The starting design is a 63-residue helical minibinder with no confidently modelled position on its target, a Roadblock/LAMTOR2 domain-containing protein from a Candidatus Lokiarchaeota archaeon. All structures and binding outcomes described here come from computation, not experiment.

Target sequence: MSKAEIEPKLAGIMSEIAEVEGIVAFDPKGDVISGQTIGGDDVQKIAKTASDLLPRLTLLGSSIQKGSPREVTIGLTKGYAIIVFGTKYSIMCFVGEDAKTQLGLLSRQIKEIAN

Starting binder sequence: NVSFAEVAGDNKRASGLLKENKKEAYQIYDEVFERAEREGLGLSSREIYRLALDELERRLAAA

Predicted complex (target, then binder):
Amino acid sequence: MSKAEIEPKLAGIMSEIAEVEGIVAFDPKGDVISGQTIGGDDVQKIAKTASDLLPRLTLLGSSIQKGSPREVTIGLTKGYAIIVFGTKYSIMCFVGEDAKTQLGLLSRQIKEIAN
Amino acid sequence: NVSFAEVAGDNKRASGLLKENKKEAYQIYDEVFERAEREGLGLSSREIYRLALDELERRLAAA
């Protein structure tokens, strides 16, 4: 889980998809590996908060006998967030409400980095 | 965590340029990163973001 390997890949997503407002890679403990945002976001708090969803999503997946969570997409009043719980590390990105059509591309791109 | 936002710090002009030119800023980051790898420069992440931000400012001042 090298910062040097992850950081340029996150930068690539930021440069390719204009609607992405932030992208954060974090380890299973919720510690930031690399975080890129266009504002003054608290990337460590974001990563920890996103990581804290995993136990509940795991319980949900187990309860419906569908296994472990791989991805969640969250519709929010002012945008969207995608979290991929990858095999190497997790990645969360967030976008504004005008970027709904980019969610599929984003999901595919961050899955390739996280797995 | 090193990022454009961290390197810009409290500099409102630099932060504003990053917000308005996100795509170009990260394209320049990619260019600097690739050059550093090709030439074996051994630049830290902070140095790459600093160079990219400086180049963004240069390009916008020249336009």
């Amino acid at each position: 889980m090298s910062k040097a390997e992850i950081e340029p890949k996150l930068a690539g997503i930021m440069s390719e998809i204009a609607e992405v407002e932030g992208i954060v890679a974090f380890d299973p403990k919720g510690d930031v590996i690399s975080g890129q945002t266009i504002g003054g976001d608290d990337v460590q708090k974001i990563a920890k908060t996103a990581s804290d969803l995993l136990p509940r999503l795991t319980l949900l997946g187990s309860s419906i006998q569908k296994g472990s969570p791989r991805e969640v997409t969250i519709g929010l009043t002012k945008g969207y967030a995608i979290i991929v719980f990858g095999t190497k590390y997790s990645i969360m990105c967030f976008v504004g409400e005008d970027a709904k059509t980019q969610l599929g591309l984003l999901s595919r791109q961050i899955k390739e980095i996280a797995n | 965590n090193v990022s454009f936002a961290e390197v810009a710090g409290d500099n409102k002009r630099a932060s504003g340029l990053l917000k308005e030119n996100k795509k170009e800023a990260y394209q320049i980051y990619d260019e600097v990163f690739e050059r550093a790898e090709r030439e074996g420069l051994g630049l830290s992440s902070r140095e790459i973001y600093r160079l990219a931000l400086d180049e963004l400012e240069r390009r916008l001042a020249a336009a």

Each design is built on and compared with the incumbent, the best design so far. Replacements always refer to the binder.

Design 1 makes Lys22Trp and Phe33Leu, both in helix 3, and predicted binding is reduced. A flexible cation becomes a bulky aromatic and a ring becomes a branched aliphatic chain, but no reliable pose emerges, so contacts cannot explain the result.

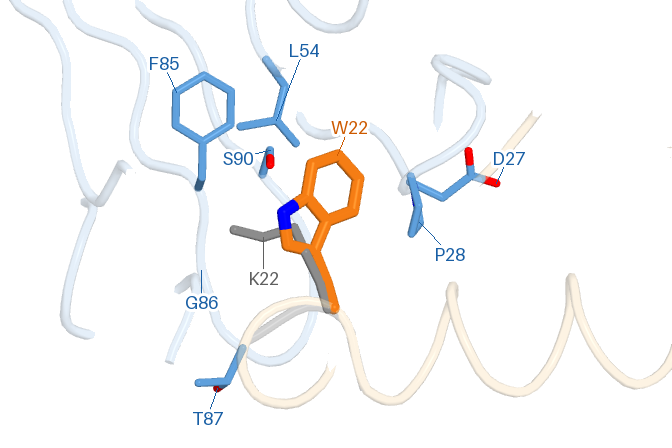
Lys22Trp near target Asp27, Pro28 and Phe85, with the old binder laid onto the new pose; the old side chain is gray, the new one orange and target residues blue. Throughout, dashed lines are the polar contacts of just the one model drawn; the discussion ignores those that don't recur across predictions.

Design 2 combines Phe4Met in helix 1 with Tyr29Phe and Asp30Gly in helix 3, which reduces predicted binding. Glycine generally weakens a helix, though with the binder's placement unresolved this is only a possible cause.

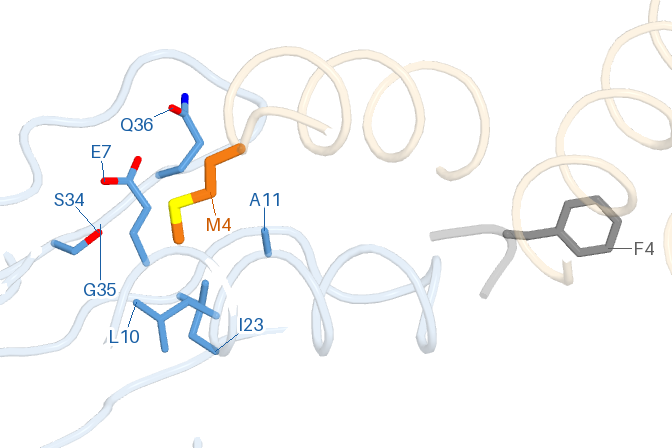
Phe4Met near target Glu7, Leu10 and Gln36, with the old binder laid onto the new pose.

With Lys22Met and Gln27Glu, design 3 has reduced predicted binding. Both replacements shift helix 3 toward negative charge, and the complex remains too uncertain to interpret.

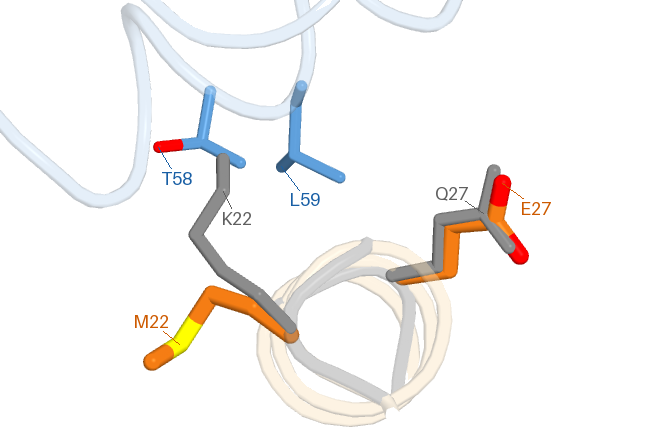
Lys22Met and Gln27Glu near target Thr58 and Leu59, with the old binder laid onto the new pose.

Design 4 pairs Ser3Val in the N-terminal loop with Tyr26Phe in helix 3. Predicted binding is reduced. Each replacement removes a hydroxyl, but no defined interface is available to show whether either loss matters.

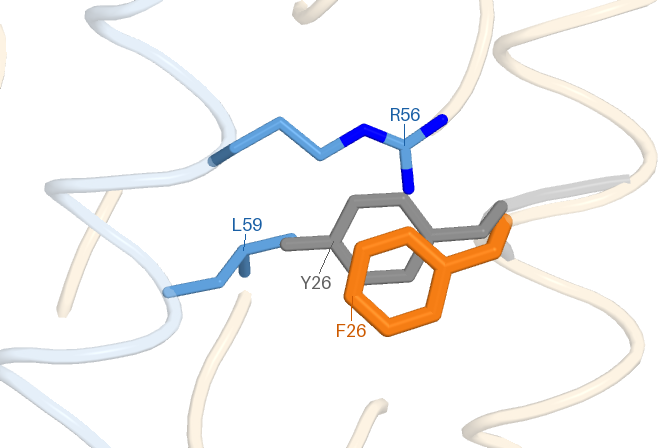
Tyr26Phe near target Arg56 and Leu59, with the old binder laid onto the new pose.

Design 5 carries Ser3Leu, Lys23Ala and Asp30Val, and predicted binding is essentially unchanged. Contacts can nevertheless be assigned: binder Leu3 rests against target Gln36, the backbone of Ala23 hydrogen-bonds to target Ser15, and Val30 meets target Ala11. This suggests that helix 3 can lie along the target's N-terminal helix, but the starting design remains the incumbent.

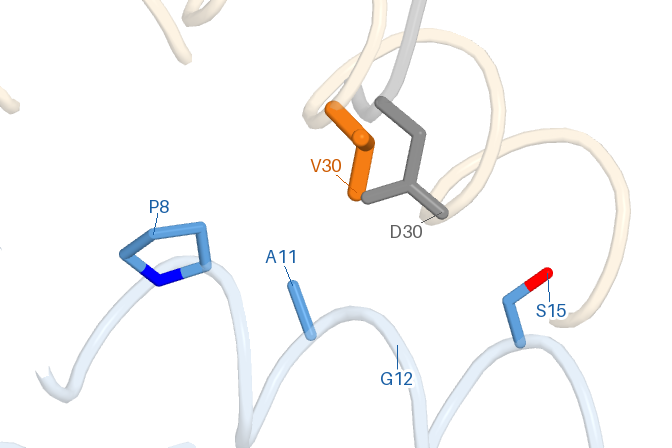
Asp30Val with target Pro8, Ala11, Gly12 and Ser15.

In design 6, Lys19Leu in helix 2 joins Lys23Thr and Tyr29Phe, and predicted binding is reduced. No dependable pose forms, so merely shortening residue 23 does not guarantee one.

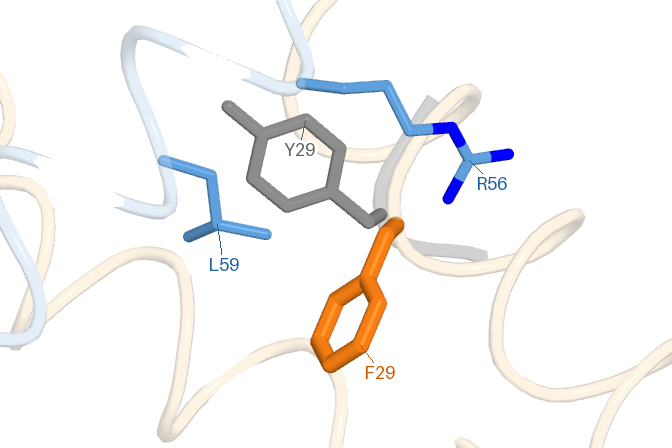
Tyr29Phe near target Arg56 and Leu59, with the old binder laid onto the new pose.

Tyr29Trp in helix 3 and Tyr49Phe in helix 4 give design 7 reduced predicted binding. Both positions stay aromatic while losing their hydroxyls; the binder has no settled placement, and the cause is unclear.

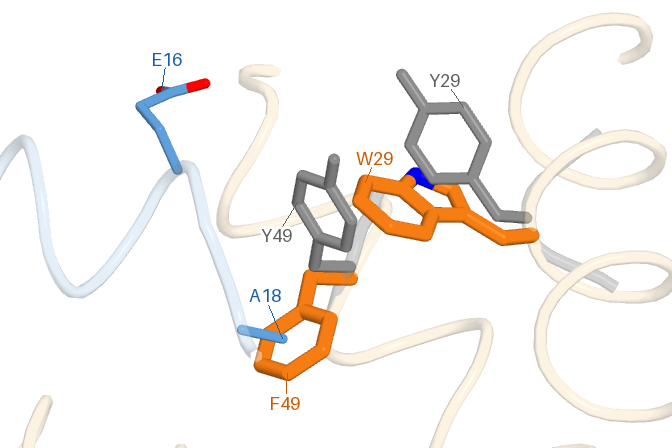
Tyr49Phe and Tyr29Trp near target Glu16 and Ala18, with the old binder laid onto the new pose.

Design 8 introduces Asn1Thr at the N-terminus and Lys19Tyr in helix 2, reducing predicted binding. The first shortens a polar side chain and the second trades charge for a ring, but neither has trustworthy contacts to examine.

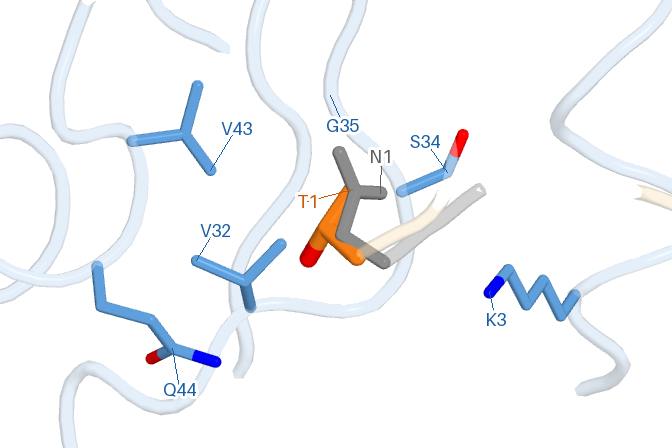
Asn1Thr near target Val32, Gly35 and Val43.

Design 9 makes Lys23Ser and Phe33Leu, and predicted binding is improved. The binder now adopts a defined pose. Its Ser23 sits against target Ser15 and hydrogen-bonds to that residue's backbone, while Leu33, further along helix 3, contacts target Pro8. A small polar side chain plausibly lets the two helices approach closely. Phe33Leu also appears in design 1, so it is not sufficient in every setting, and neither replacement is tested alone. Both are carried forward in the new incumbent.

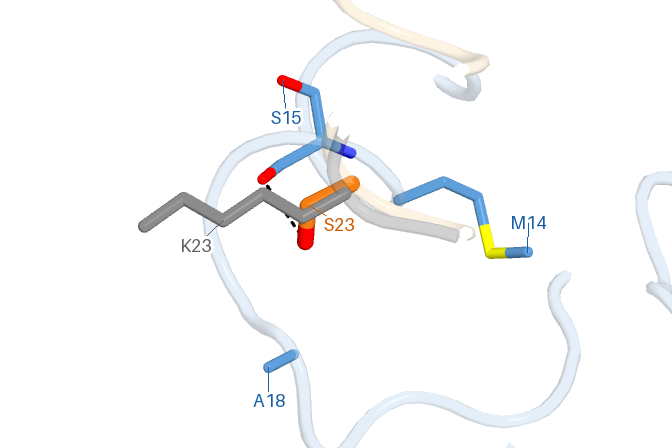
Lys23Ser with target Met14, Ser15 and Ala18.

Design 10 adds Leu33Arg and Tyr49Phe, and predicted binding is greatly improved. Arg33 keeps the contact with target Pro8, presumably through its aliphatic stem. Phe49 still lies against target Glu7 but gives up the tyrosine's hydrogen bonds to Glu7 and Gln36. Binder Tyr29 now both touches and hydrogen-bonds to Glu7, while binder Asn1 loses contact with target Val43. Removing one hydroxyl may free the glutamate to accept another, although the share due to Arg33 cannot be separated. This design becomes the incumbent.

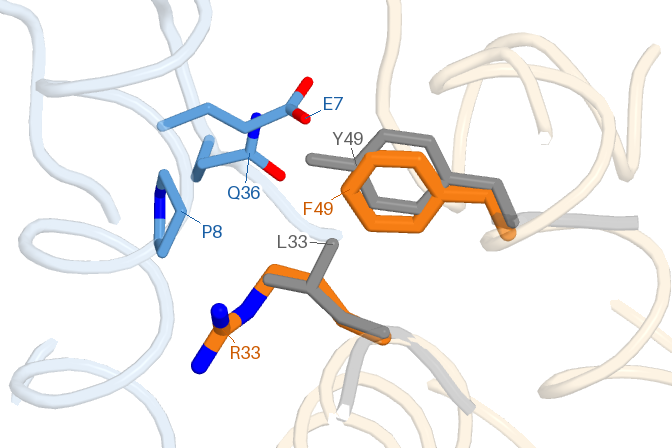
Tyr49Phe and Leu33Arg with target Glu7, Pro8 and Gln36.

For design 11, with Arg33Phe and Phe49Arg, predicted binding is sharply reduced. The incumbent's contacts with target Pro8 and Glu7 give way to an undefined pose. Arginine might seem a natural partner for Glu7, but a ring may cover this surface better; the return to phenylalanine at 33 could equally be responsible.

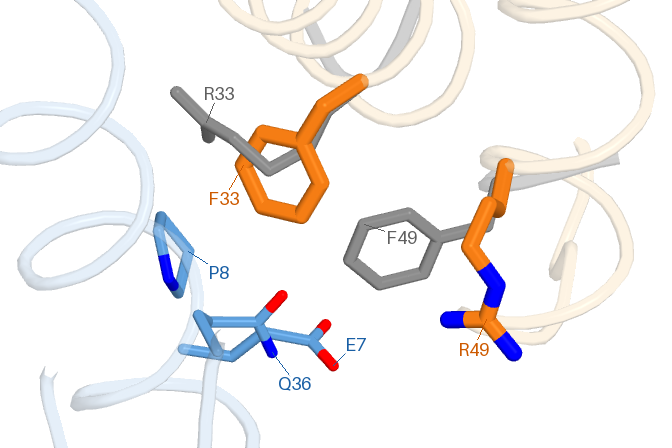
Phe49Arg and Arg33Phe with target Glu7, Pro8 and Gln36, the variant laid onto the incumbent's pose.

Design 12 combines Lys22Ser, Tyr26Asp and Arg33His, and predicted binding is greatly reduced. In the incumbent, Lys22 hydrogen-bonds to the backbone of target Met14, Ile17 and Val20 and lies against Met14, Ala18 and Ile38, a fitting arrangement for an ammonium group among carbonyls at the end of a helix. Binder Tyr26 covers target Ala11, Met14, Ser15 and Gln36 and hydrogen-bonds to Gln36. Serine probably cannot reach those carbonyls, and aspartate puts charge on a largely nonpolar patch. The pose is lost, along with the contact between residue 33 and target Pro8.

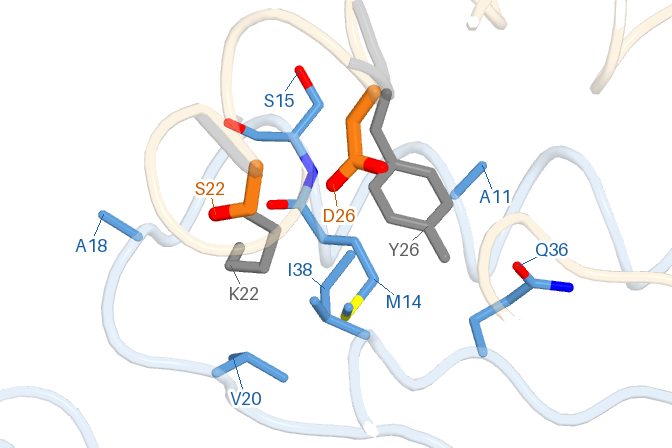
Lys22Ser and Tyr26Asp with target Ala11, Met14, Val20 and Gln36, the variant laid onto the incumbent's pose.

Val2Ile and Arg33Thr leave design 13 with much reduced predicted binding. Ile2, in the N-terminal loop, retains the backbone hydrogen bond to target Gln36, but Thr33 no longer holds target Pro8, perhaps because it is too short. Binder Ser23 also stops packing against target Ser15. A new contact between binder Phe49 and Gln36 evidently does not compensate.

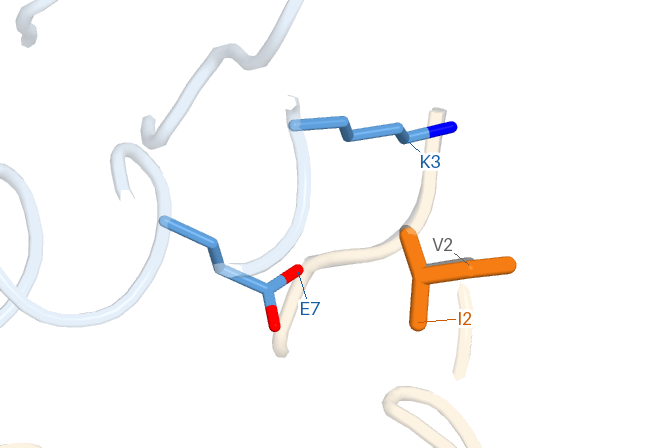
Val2Ile with target Lys3 and Glu7.

Design 14 makes Phe4Lys and Tyr29Phe, and predicted binding is strongly reduced, with no stable placement. In the incumbent, Phe4 only grazes target Gln36, whereas Tyr29 contacts target Glu7 and Ala11 and hydrogen-bonds to Glu7. Phenylalanine cannot make that bond, which offers a likely explanation, though a lysine at 4 might also disturb the binder's own packing.

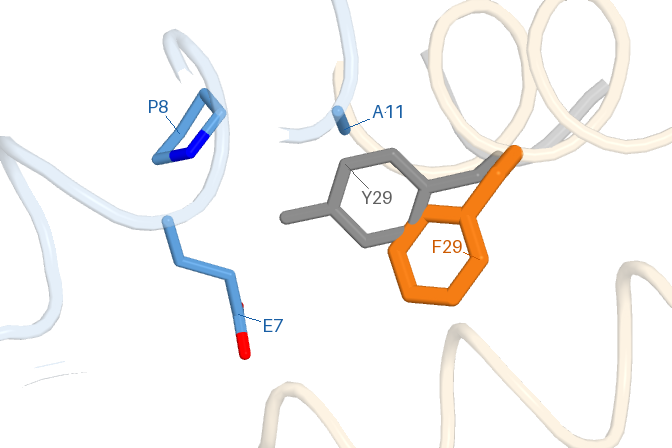
Tyr29Phe with target Glu7, Pro8 and Ala11, the variant laid onto the incumbent's pose.

In design 15, Lys19Arg and Arg33Ile reduce predicted binding. Arg19 makes fuller contact with target Ile38 than the lysine does, and Ile33 preserves the contact with Pro8. Binder Asn1 and Tyr29 also gain contacts, with target Val43 and Pro8 respectively. The contacts do not account for the decline, but they show that touching more of the target need not help.

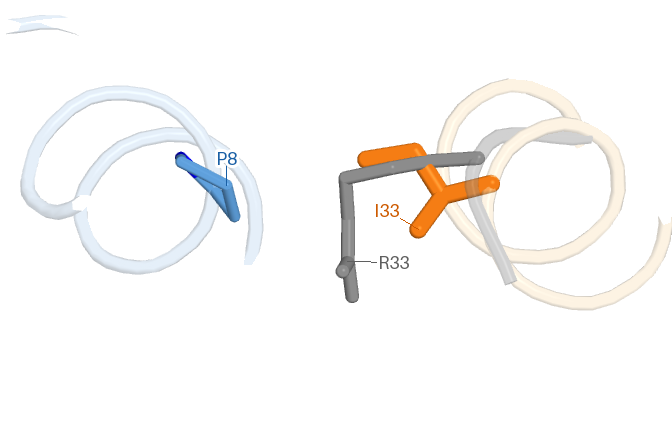
Arg33Ile with target Pro8.

Design 16 brings together Glu24Leu, Tyr26Phe and Asp30Leu in helix 3, and predicted binding is improved. Leu30 settles against target Pro8 and Ala11, a nonpolar surface with which the aspartate has no lasting contact. Phe26 covers the same residues as the tyrosine, without the hydrogen bond to target Gln36. Residue 24 stays clear of the target. Elsewhere, binder Tyr29 reaches Pro8, Arg33 hydrogen-bonds to the backbone of target Ala4, and Phe49 meets Gln36. Leu30 is the most plausible contributor, echoing Val30 in design 5, but it is not isolated. All three replacements pass into the new incumbent.

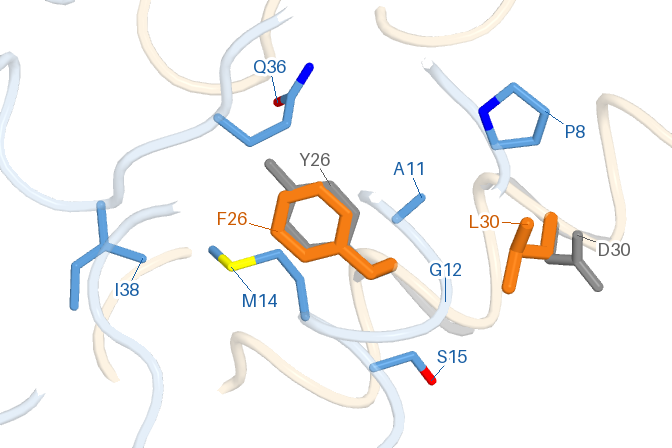
Tyr26Phe and Asp30Leu with target Pro8, Ala11, Met14 and Gln36.

With Asn1Tyr, Lys19Leu and Phe26Leu, design 17 shows greatly reduced predicted binding and loses its pose. The incumbent's Asn1 fits against target Val32 and Gly35 and hydrogen-bonds to the Gly35 backbone, where tyrosine may be too bulky. Leucine at 26 probably covers less of the patch around target Ala11 and Met14 than a ring does. Lys19 only brushes target Ile38 and Gly39, so its replacement seems a less likely cause.

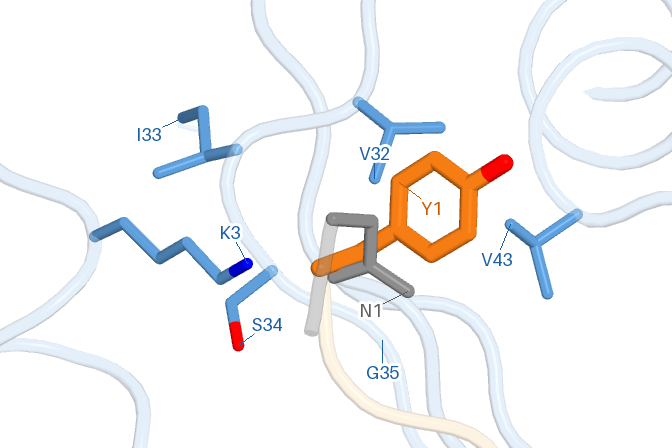
Asn1Tyr with target Val32, Gly35 and Val43.

Design 18 pairs Ser23Gln with Phe26His, and predicted binding is steeply reduced. Glutamine may be too long for the close approach that Ser23 makes to target Ser15, and histidine brings a smaller, polar ring to the patch covered by Phe26. Either could explain why the pose is no longer defined.

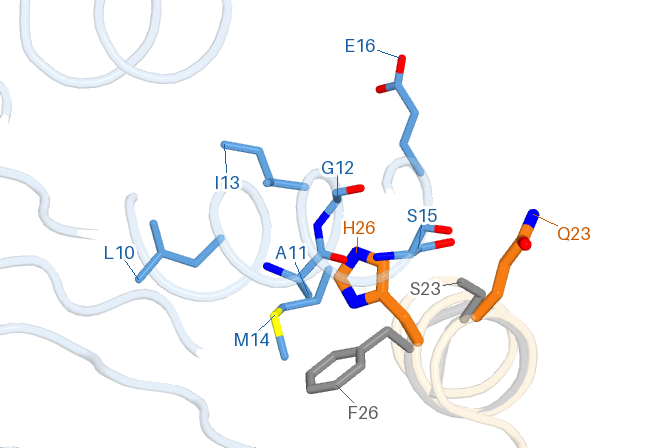
Phe26His and Ser23Gln with target Ala11, Met14 and Ser15, the variant laid onto the incumbent's pose.

The best design overall is design 16, which has a confidently modelled interface and greatly improved predicted binding relative to the start. It carries Lys23Ser, Glu24Leu, Tyr26Phe, Asp30Leu, Phe33Arg and Tyr49Phe.

Final binder sequence: NVSFAEVAGDNKRASGLLKENKSLAFQIYLEVRERAEREGLGLSSREIFRLALDELERRLAAA

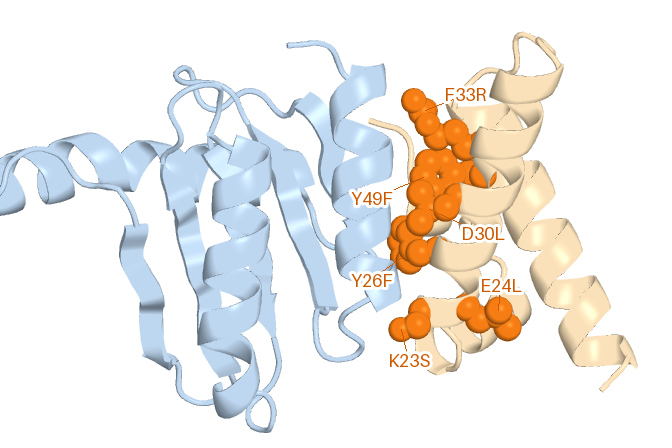
The whole final complex, with the target pale blue, the binder pale orange and side chains that differ from the start as orange spheres.

For this target, the predictions favor a binder helix laid along the target's N-terminal helix, with a nonpolar center and hydrogen bonds at its edges. The center calls for a phenylalanine or tyrosine ring at binder position 26, over target Ala11 and Met14, and an aliphatic side chain such as leucine at 30, against Pro8 and Ala11. At one end, binder Lys22 reaches the target backbone at Met14, Ile17 and Val20, and a small serine at 23 fits against Ser15. At the other, binder Arg33 extends over Pro8 to the Ala4 backbone. Target Glu7 takes hydrogen bonds from binder Tyr29 and Ser45, with Phe49 alongside. The binder's N-terminus engages the neighboring strand, through Asn1 at target Gly35 and the backbones of Val2 and Phe4 at Gln36.

Because replacements are always made in groups, individual preferences remain inferences. Within that limit, the predictions argue against giving up Lys22 or the Tyr29 hydroxyl, against long side chains at 23, and against aspartate, histidine or leucine at 26. They also disfavor short or aromatic substitutes for Arg33, arginine at 49 and a bulky ring at position 1.